The starting design is a 65-residue minibinder set against START domain-containing protein 10. It lays its strands along the target's sheet and rests its last helix in a largely hydrophobic pocket.

Target sequence: MTRASILPDEEVFADFRRQCLSTENWLSKYNKNDMQVWIEIPPPNTAPKVHKIRCKMTIKDVSAATMYDVIHDGEYRKTWDPNMLESFDIARLSDNADVGYYSWNCPKPLKNRDVVTLRSWQVKDDEYIIINFSVKHPKHPTHSNLVRAVSILTGYYIKNTGPNSCTFIYLSQADPKGQSISKACSSL

Starting binder: METLKEIVKKSKVFEAGDLLVFLIPTEKGFPRLLIISKEEFKKGEGVDESIDLEALYNAAMEEKK

Modelled complex:
């Protein structure tokens, strides 16, 4: 058995944190009322077709721990997200990683979506990070009525800015063709 | 859920490479974020990424003590 590369390590979390906090290579597209949205400015001659999108909210009346708990709890999400259809855990991989299934409604005439993701999280130094990416799972094949979404990397960075305030950053890199899947995770 | 036609009419839209990003206004909260590939938007296929920031914020406020 060779070294397992399926689970994100410290370097993956550090890189995600850097992307969330970087002031370089991001183009501002919206900055109003405590919310900012940027798109990635790709490097010359190496620009990927799948661009990253980053959204930051400055939240003045909710703590980072509370925001994190709400996002992390998949069962609770069914109670506040009216578009979620199904959500369930497939496997627990470690103390800070699992595999889950989610499906959600999309605006007509778009087909509804589902996804199978490996999710991992890290809480330290008053920073809360959740990242996820799509994986294949033999027992959860695609469904004819749903489009299987592919996330290259999606995640949240949340940090207290006071006892009841936080910065919330959402970062997403979705594959518009729906085909980028980590090969290291395909056996799950 | 609003239809895609209704969303297009009321949203701020911008491009991110092969993606379209919609910022959907809400009455008093954070806008909703909807991300769709240009190709899938033209074909009318599903949403690649979506997060309802208003619903998330409201859920967090209900959990708050």
């Amino acid at each position: 058995m060779t070294r397992a590369s399926i689970l994100p390590d410290e370097e993956v979390f550090a890189d995600f944190r850097r992307q969330c906090l970087s002031t370089e290579n991001w183009l501002s597209k919206y900055n109003k009322n405590d919310m900012q949205v940027w798109i990635e400015i790709p490097p010359p001659n190496t620009a990927p077709k799948v661009h990253k999108i980053r959204c930051k909210m400055t939240i003045k009346d909710v703590s980072a721990a509370t925001m994190y708990d709400v996002i992390h709890d998949g069962e609770y999400r069914k109670t506040w997200d009216p578009n979620m259809l199904e959500s369930f855990d497939i496997a627990r991989l470690s103390d800070n990683a699992d595999v889950g299934y989610y499906s959600w409604n999309c605006p007509k005439p778009l087909k509804n979506r589902d996804v199978v993701t490996l999710r991992s999280w890290q809480v330290k130094d008053d920073e809360y990070i959740i990242i996820n990416f799509s994986v294949k799972h033999p027992k959860h094949p695609t469904h004819s009525n749903l489009v299987r979404a592919v996330s290259i990397l999606t995640g949240y960075y949340i940090k207290n800015t006071g006892p009841n305030s936080c910065t919330f950053i959402y970062l997403s890199q979705a594959d518009p063709k729906g085909q980028s899947i980590s090969k290291a995770c395909s056996s799950l | 859920m609003e239809t895609l036609k209704e969303i297009v009419k009321k949203s701020k839209v911008f491009e991110a490479g092969d993606l379209l990003v919609f910022l959907i206004p809400t009455e008093k909260g954070f806008p909703r974020l909807l991300i769709i590939s240009k190709e899938e938007f033209k074909k009318g296929e599903g949403v690649d990424e979506s997060i309802d920031l208003e619903a998330l914020y409201n859920a967090a406020m209900e959990e708050k003590k």

Every structure and binding effect here comes from prediction rather than measurement. Each variant is compared with the parent, the best design so far.

## Variant 1: Leu4→Phe

Problem: Binder Leu4 touches target Pro109 and Leu110 and makes a backbone hydrogen bond with Lys108. Would Leu4→Phe give a stronger or weaker binder?

Solution: Neither; predicted binding is comparable, and the parent stays. Phenylalanine keeps the bond and Leu110 but trades Pro109 for Pro107, apparently an even exchange.

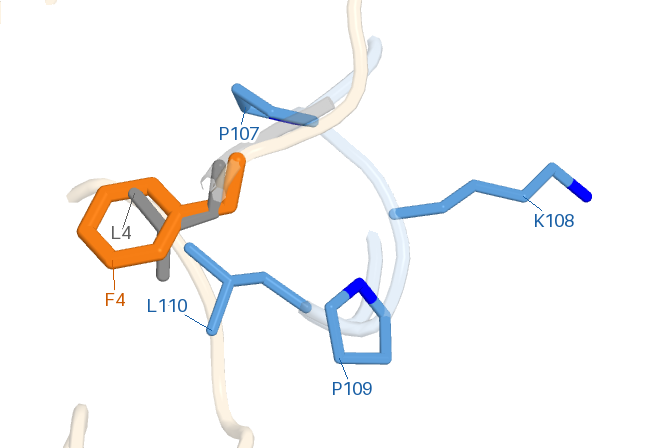
Leu4→Phe beside target Pro107 to Leu110, with the old side chain gray, the new one orange and target residues blue. Dashes in these pictures mark polar contacts in a single prediction; only those that persist from model to model count as bonds in the text.

## Variant 2: Tyr57→Glu

Problem: Binder Tyr57 lies against target Ile59 and hydrogen-bonds to Asp61. Would Tyr57→Glu compromise the binder's hold?

Solution: Unlikely; the predicted hold tightens, making this the parent. Glutamate keeps Ile59 but loses the hydrogen bond and brings like charge near Asp61, so the contacts do not explain the gain.

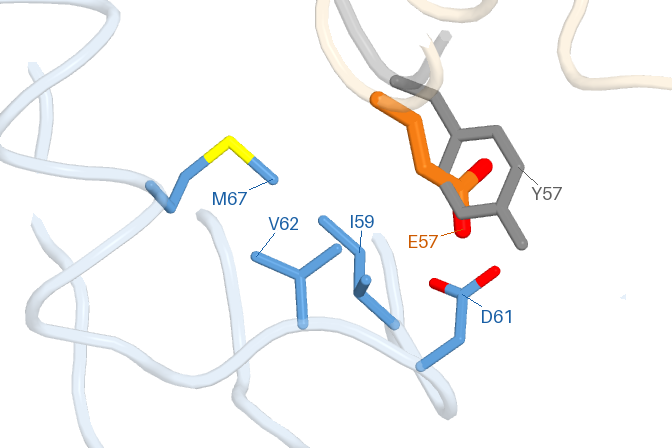
Tyr57→Glu near target Ile59, Asp61 and Val62.

## Variant 3: Val47→Pro and Leu53→Phe

Problem: Binder Val47 touches target Cys106 and Pro107, its backbone bonding to Arg113, while binder Leu53 meets target Met35 and Met57. With Val47→Pro and Leu53→Phe, which way would binding move?

Solution: Upward, by prediction, and both carry forward. Proline keeps Cys106 and Pro107, its backbone now bonding to Trp104. Phenylalanine additionally reaches target Phe168 and Tyr170. A stiffer loop or a fuller pocket could help, but neither substitution can be credited alone.

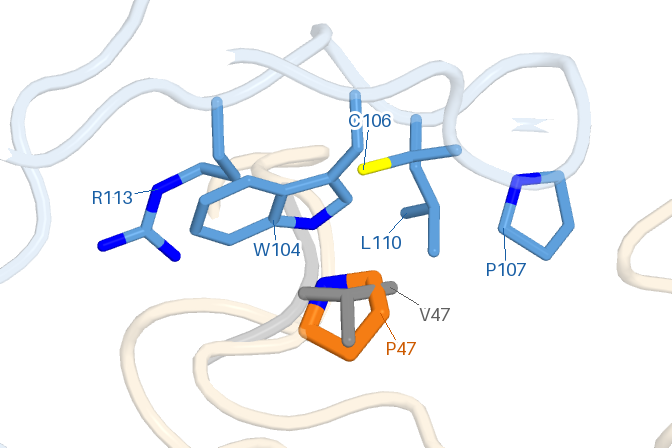
Val47→Pro among target Trp104, Cys106, Pro107 and Arg113.

## Variant 4: Met61→Glu

Problem: Binder Met61 rests on target Asp61 and Val62. Would Met61→Glu strengthen or weaken binding?

Solution: Neither, in the model, so methionine stays. Glutamate loses Val62 and sits near the like charge of Asp61, suggesting that this position contributes little.

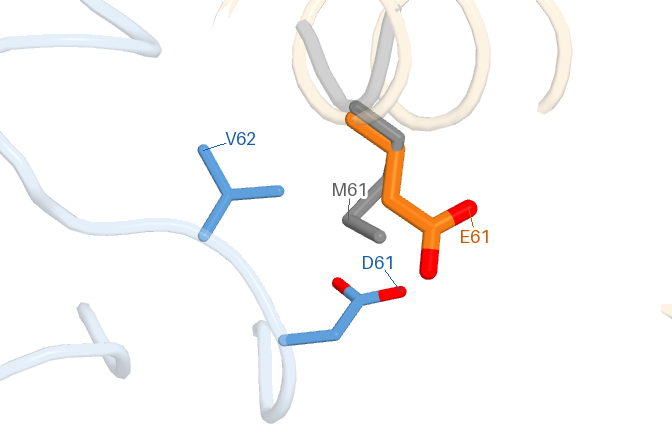
Met61→Glu beside target Asp61 and Val62.

## Variant 5: Ala55→Gly

Problem: Binder Ala55 contacts target Trp80. Would Ala55→Gly loosen the hold?

Solution: Unlikely; the computed hold is about the same, and alanine stays. Glycine only grazes Trp80, so the lost methyl group probably matters little.

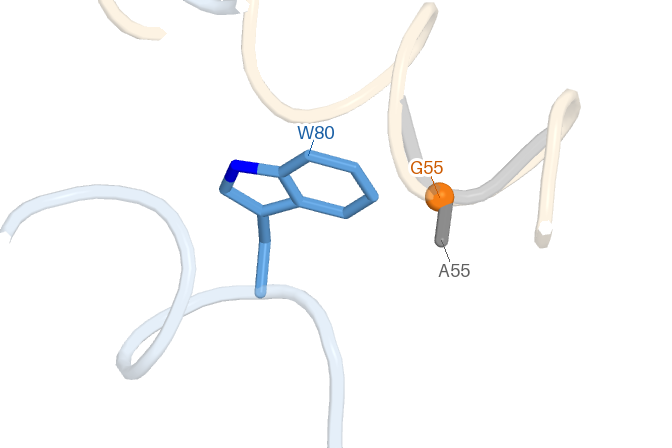
Ala55→Gly next to target Trp80.

## Variant 6: Asp48→Leu

Problem: Binder Asp48 forms a salt bridge with target Arg113 and touches Ala174. If the parent acquires Asp48→Leu, where does binding go?

Solution: Up, as modelled, giving a new parent. Leucine nestles against target Arg113, Ala149 and Ala174. Burying a charge costs favorable interactions with water, so nonpolar packing may suit this spot better than a salt bridge.

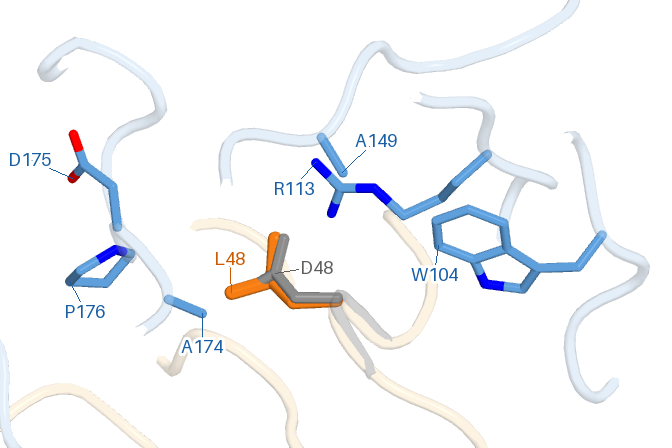
Asp48→Leu among target Arg113, Ala149 and Ala174.

## Variant 7: Phe30→Ser

Problem: Binder Phe30 covers target Asp34, Met35, Met57 and Ile59. Would Phe30→Ser make a stronger or weaker binder?

Solution: Weaker, by prediction, so phenylalanine stays. Serine merely brushes target Asn33, Met35 and Met57, and is probably too small and polar to cover this greasy patch.

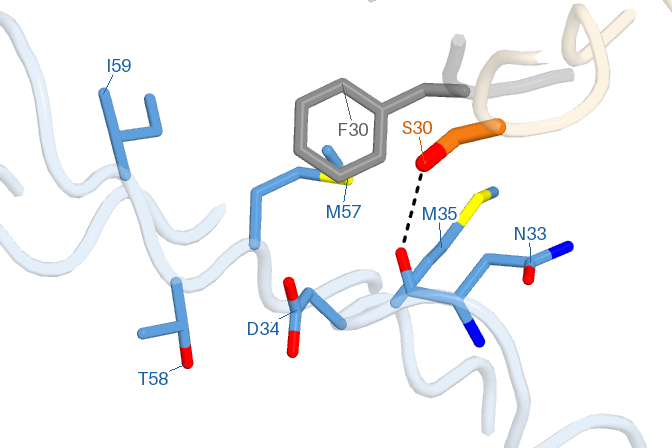
Phe30→Ser near target Asn33, Met35, Met57 and Ile59.

## Variant 8: Pro47→Tyr

Problem: Binder Pro47 sits against target Cys106 and Pro107, its backbone bonded to Trp104. Would Pro47→Tyr compromise the hold?

Solution: Yes, the predicted hold weakens, and proline stays. Tyrosine relocates to target Ala174 and Pro176, hydrogen-bonding to Ser172 and the Pro176 backbone. Binder Gly44 loses its bond to target Lys111. The new contacts may not repay the loop's rearrangement.

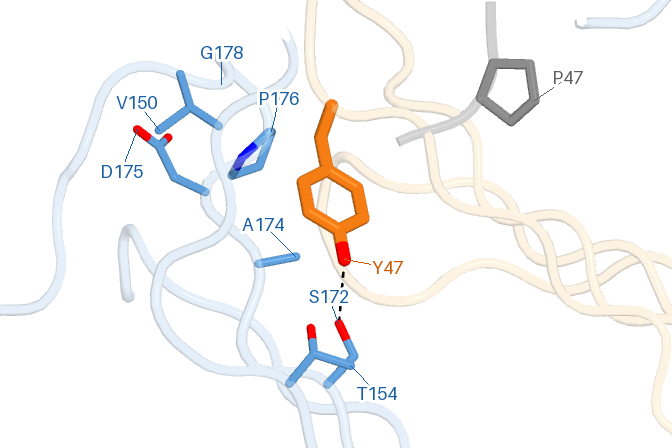
Pro47→Tyr near target Ser172, Ala174 and Pro176, with the old binder laid onto the new pose.

## Variant 9: Pro47→Phe

Problem: Binder Pro47 again starts beside target Trp104, Cys106 and Pro107. Which way would Pro47→Phe move binding?

Solution: Probably nowhere; the prediction is flat, and the parent stands. Phenylalanine also shifts to target Ala174 and Pro176, so relocation is not necessarily costly. Unlike tyrosine, it leaves binder Gly44 bonded, which may matter.

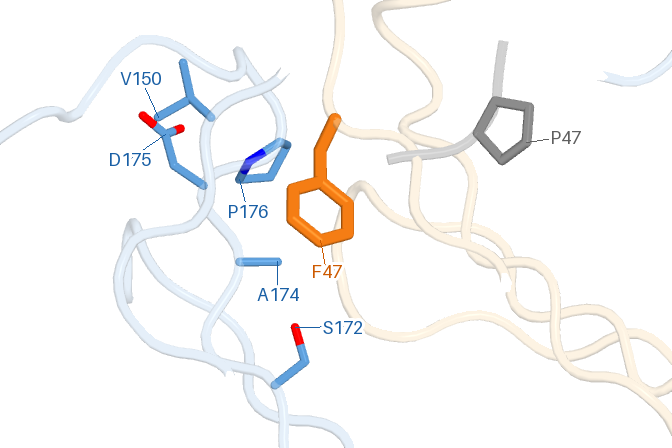
Pro47→Phe near target Ala174 and Pro176, with the old binder overlaid on the new pose.

## Variant 10: Glu57→Tyr

Problem: Binder Glu57 touches target Ile59 and Asp61, close to the latter's negative charge. Would the reversal Glu57→Tyr give stronger or weaker binding?

Solution: Stronger, as computed, and this becomes the parent. Tyrosine removes the repulsion, hydrogen-bonds to Asp61 and reaches target Val62. Yet the opposite substitution was favored earlier. The intervening changes may have altered the preference, or the predictions may not resolve it reliably.

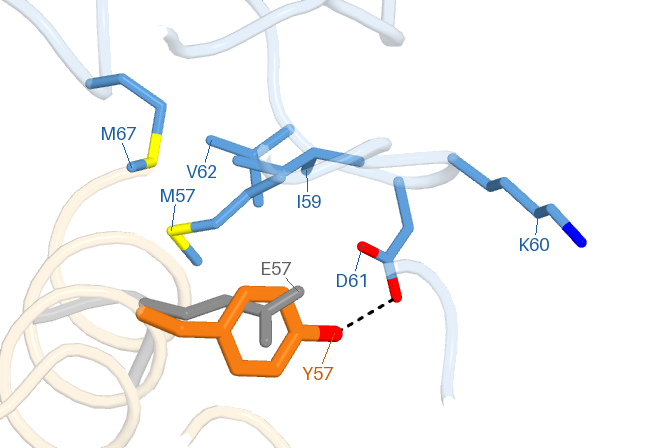
Glu57→Tyr beside target Ile59, Asp61 and Val62.

## Variant 11: Gly46→Ala

Problem: The backbone of binder Gly46 hydrogen-bonds to target Lys111 and Arg113. Would Gly46→Ala undermine the hold?

Solution: Yes, in the model, so glycine stays. Alanine touches target Arg113 and Val147 but loses both bonds, and binder Glu40 loses its salt bridge to Arg113. The loop probably needs glycine's small size or backbone freedom.

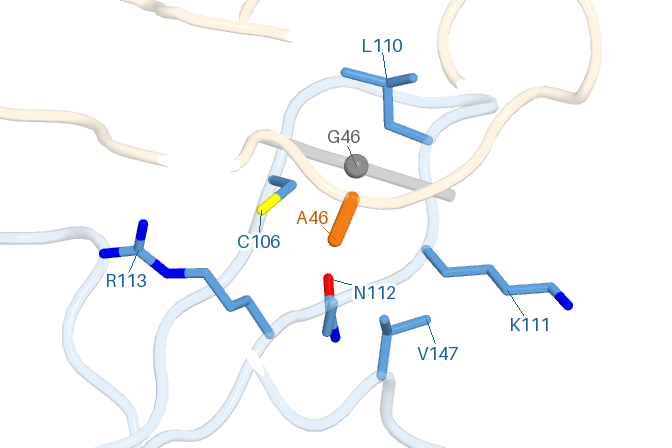
Gly46→Ala near target Lys111, Arg113 and Val147.

## Variant 12: Ala60→Gly

Problem: Binder Ala60 leans on target Val62. With Ala60→Gly, which direction would binding take?

Solution: Predicted binding stays level, and alanine remains. Glycine only skims target Val62, Thr66, Met67 and Val70, suggesting another dispensable methyl group.

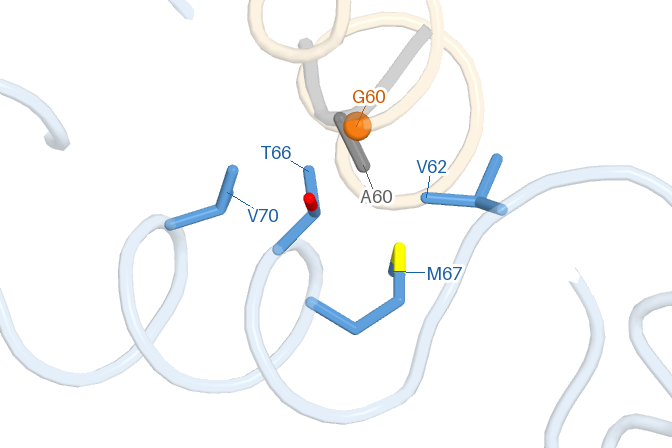
Ala60→Gly facing target Val62, Thr66, Met67 and Val70.

## Variant 13: Pro47→Met

Problem: Binder Pro47 still adjoins target Trp104, Cys106 and Pro107. Would Pro47→Met make the binder stronger or weaker?

Solution: Weaker, by prediction, so proline stays. Methionine moves to target Ala174, Asp175 and Pro176, with a backbone bond to the last. Phenylalanine moves similarly without penalty, and binder Gly44 stays bonded in both, so the contacts do not clearly explain the difference.

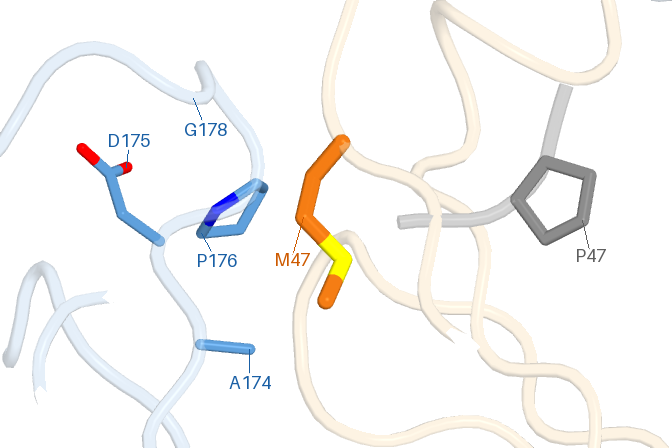
Pro47→Met near target Ala174, Asp175 and Pro176, with the old binder laid onto the new pose.

## Variant 14: Met1→Tyr and Ala59→Phe

Problem: Binder Met1 touches target Asn105 and Cys106, and binder Ala59 touches target Trp80. Would Met1→Tyr with Ala59→Phe compromise the hold?

Solution: Unlikely; the modelled hold is much the same, and neither is kept. Tyrosine switches to target Lys108, while phenylalanine adds Val70, Tyr76 and Thr79. Both may be neutral, or their effects may cancel.

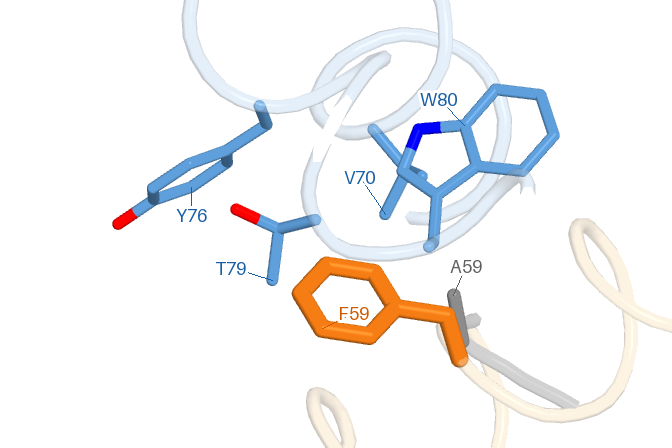
Ala59→Phe among target Val70, Tyr76, Thr79 and Trp80.

## Variant 15: Thr3→Tyr

Problem: Binder Thr3 makes only glancing contact with target Pro107 and Lys108. Where would Thr3→Tyr take binding?

Solution: Nowhere much, as computed, so threonine stays. Tyrosine lies against Lys108, but contact with a flexible lysine probably offers little.

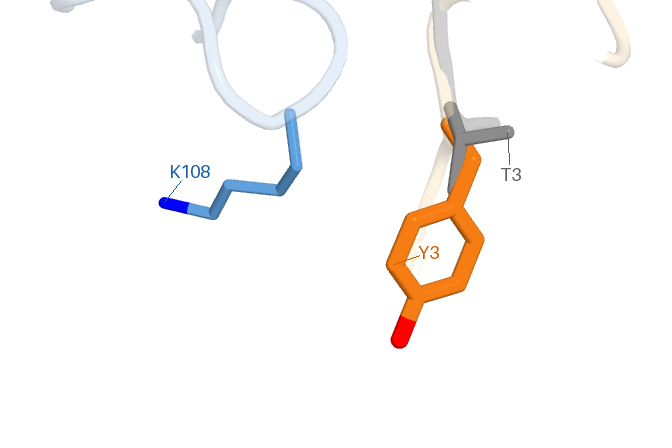
Thr3→Tyr beside target Lys108.

## Variant 16: Glu49→Asp and Glu63→Lys

Problem: Binder Glu49 touches and hydrogen-bonds to target Tyr170, while binder Glu63 meets target Thr66 and Val70. Would Glu49→Asp with Glu63→Lys give a stronger or weaker binder?

Solution: Neither; predicted binding is comparable, and the parent stands. Aspartate preserves the hydrogen bond, and lysine keeps both neighbors while adding target Tyr76. Retaining those interactions may be why the pair is tolerated.

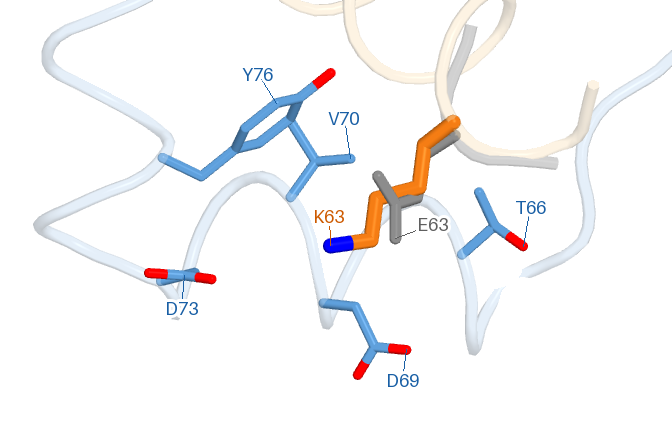
Glu63→Lys near target Thr66, Val70 and Tyr76.

## Variant 17: Phe30→Trp

Problem: Binder Phe30 now rests on target Asp34, Met35 and Met57. Would Phe30→Trp weaken the hold?

Solution: Unlikely; the predicted hold is similar, so phenylalanine stays. Tryptophan covers target Asn33, Met35, Met57 and Ile59 and hydrogen-bonds to the Asn33 backbone. Either aromatic seems to provide the cover that serine cannot.

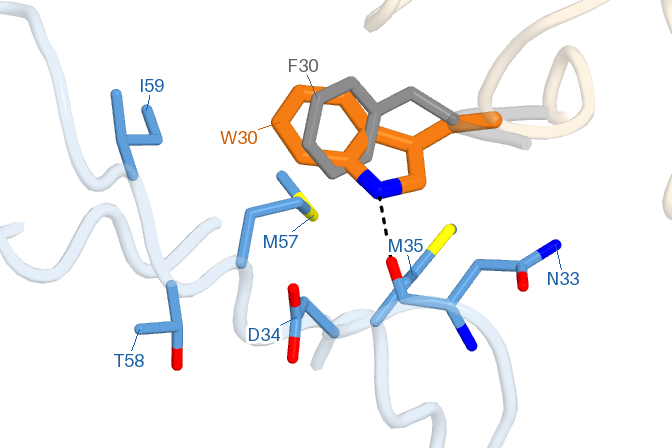
Phe30→Trp near target Asn33, Met35, Met57 and Ile59.

## What the target wants

The best design is variant 10, carrying Val47→Pro, Asp48→Leu and Leu53→Phe, with the original Tyr57 restored. It is predicted to bind far better than the start, with a confidently modelled interface.

Final binder: METLKEIVKKSKVFEAGDLLVFLIPTEKGFPRLLIISKEEFKKGEGPLESIDFEALYNAAMEEKK

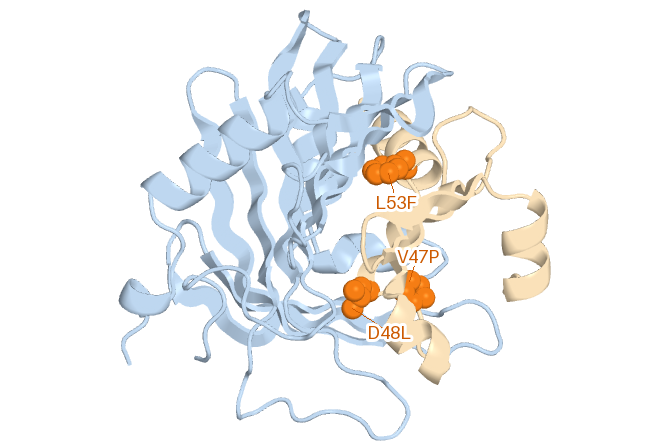
The final complex, with the target pale blue, the binder pale orange and side chains that differ from the start shown as orange spheres.

The predictions favor hydrophobic cover of the target's sheet and pocket. Binder position 30 needs an aromatic over target Met35 and Met57, and does worse with serine. Binder Phe53, introduced only alongside Pro47, and the untested Leu56 fill the pocket around target Phe168. At binder position 48, leucine near target Ala149 is preferred to aspartate.

They also favor preserving the binder loop that bonds to target Trp104, Lys111 and Arg113. Keep glycine at 46 and proline at 47, where phenylalanine is tolerated but tyrosine and methionine are best avoided. Tyrosine at binder position 57 suits target Asp61 in the final setting, though that preference is less secure. The substitutions tried near the binder's N terminus and at 55, 59, 60, 61 and 63 bring no clear predicted gain, even when they add contacts.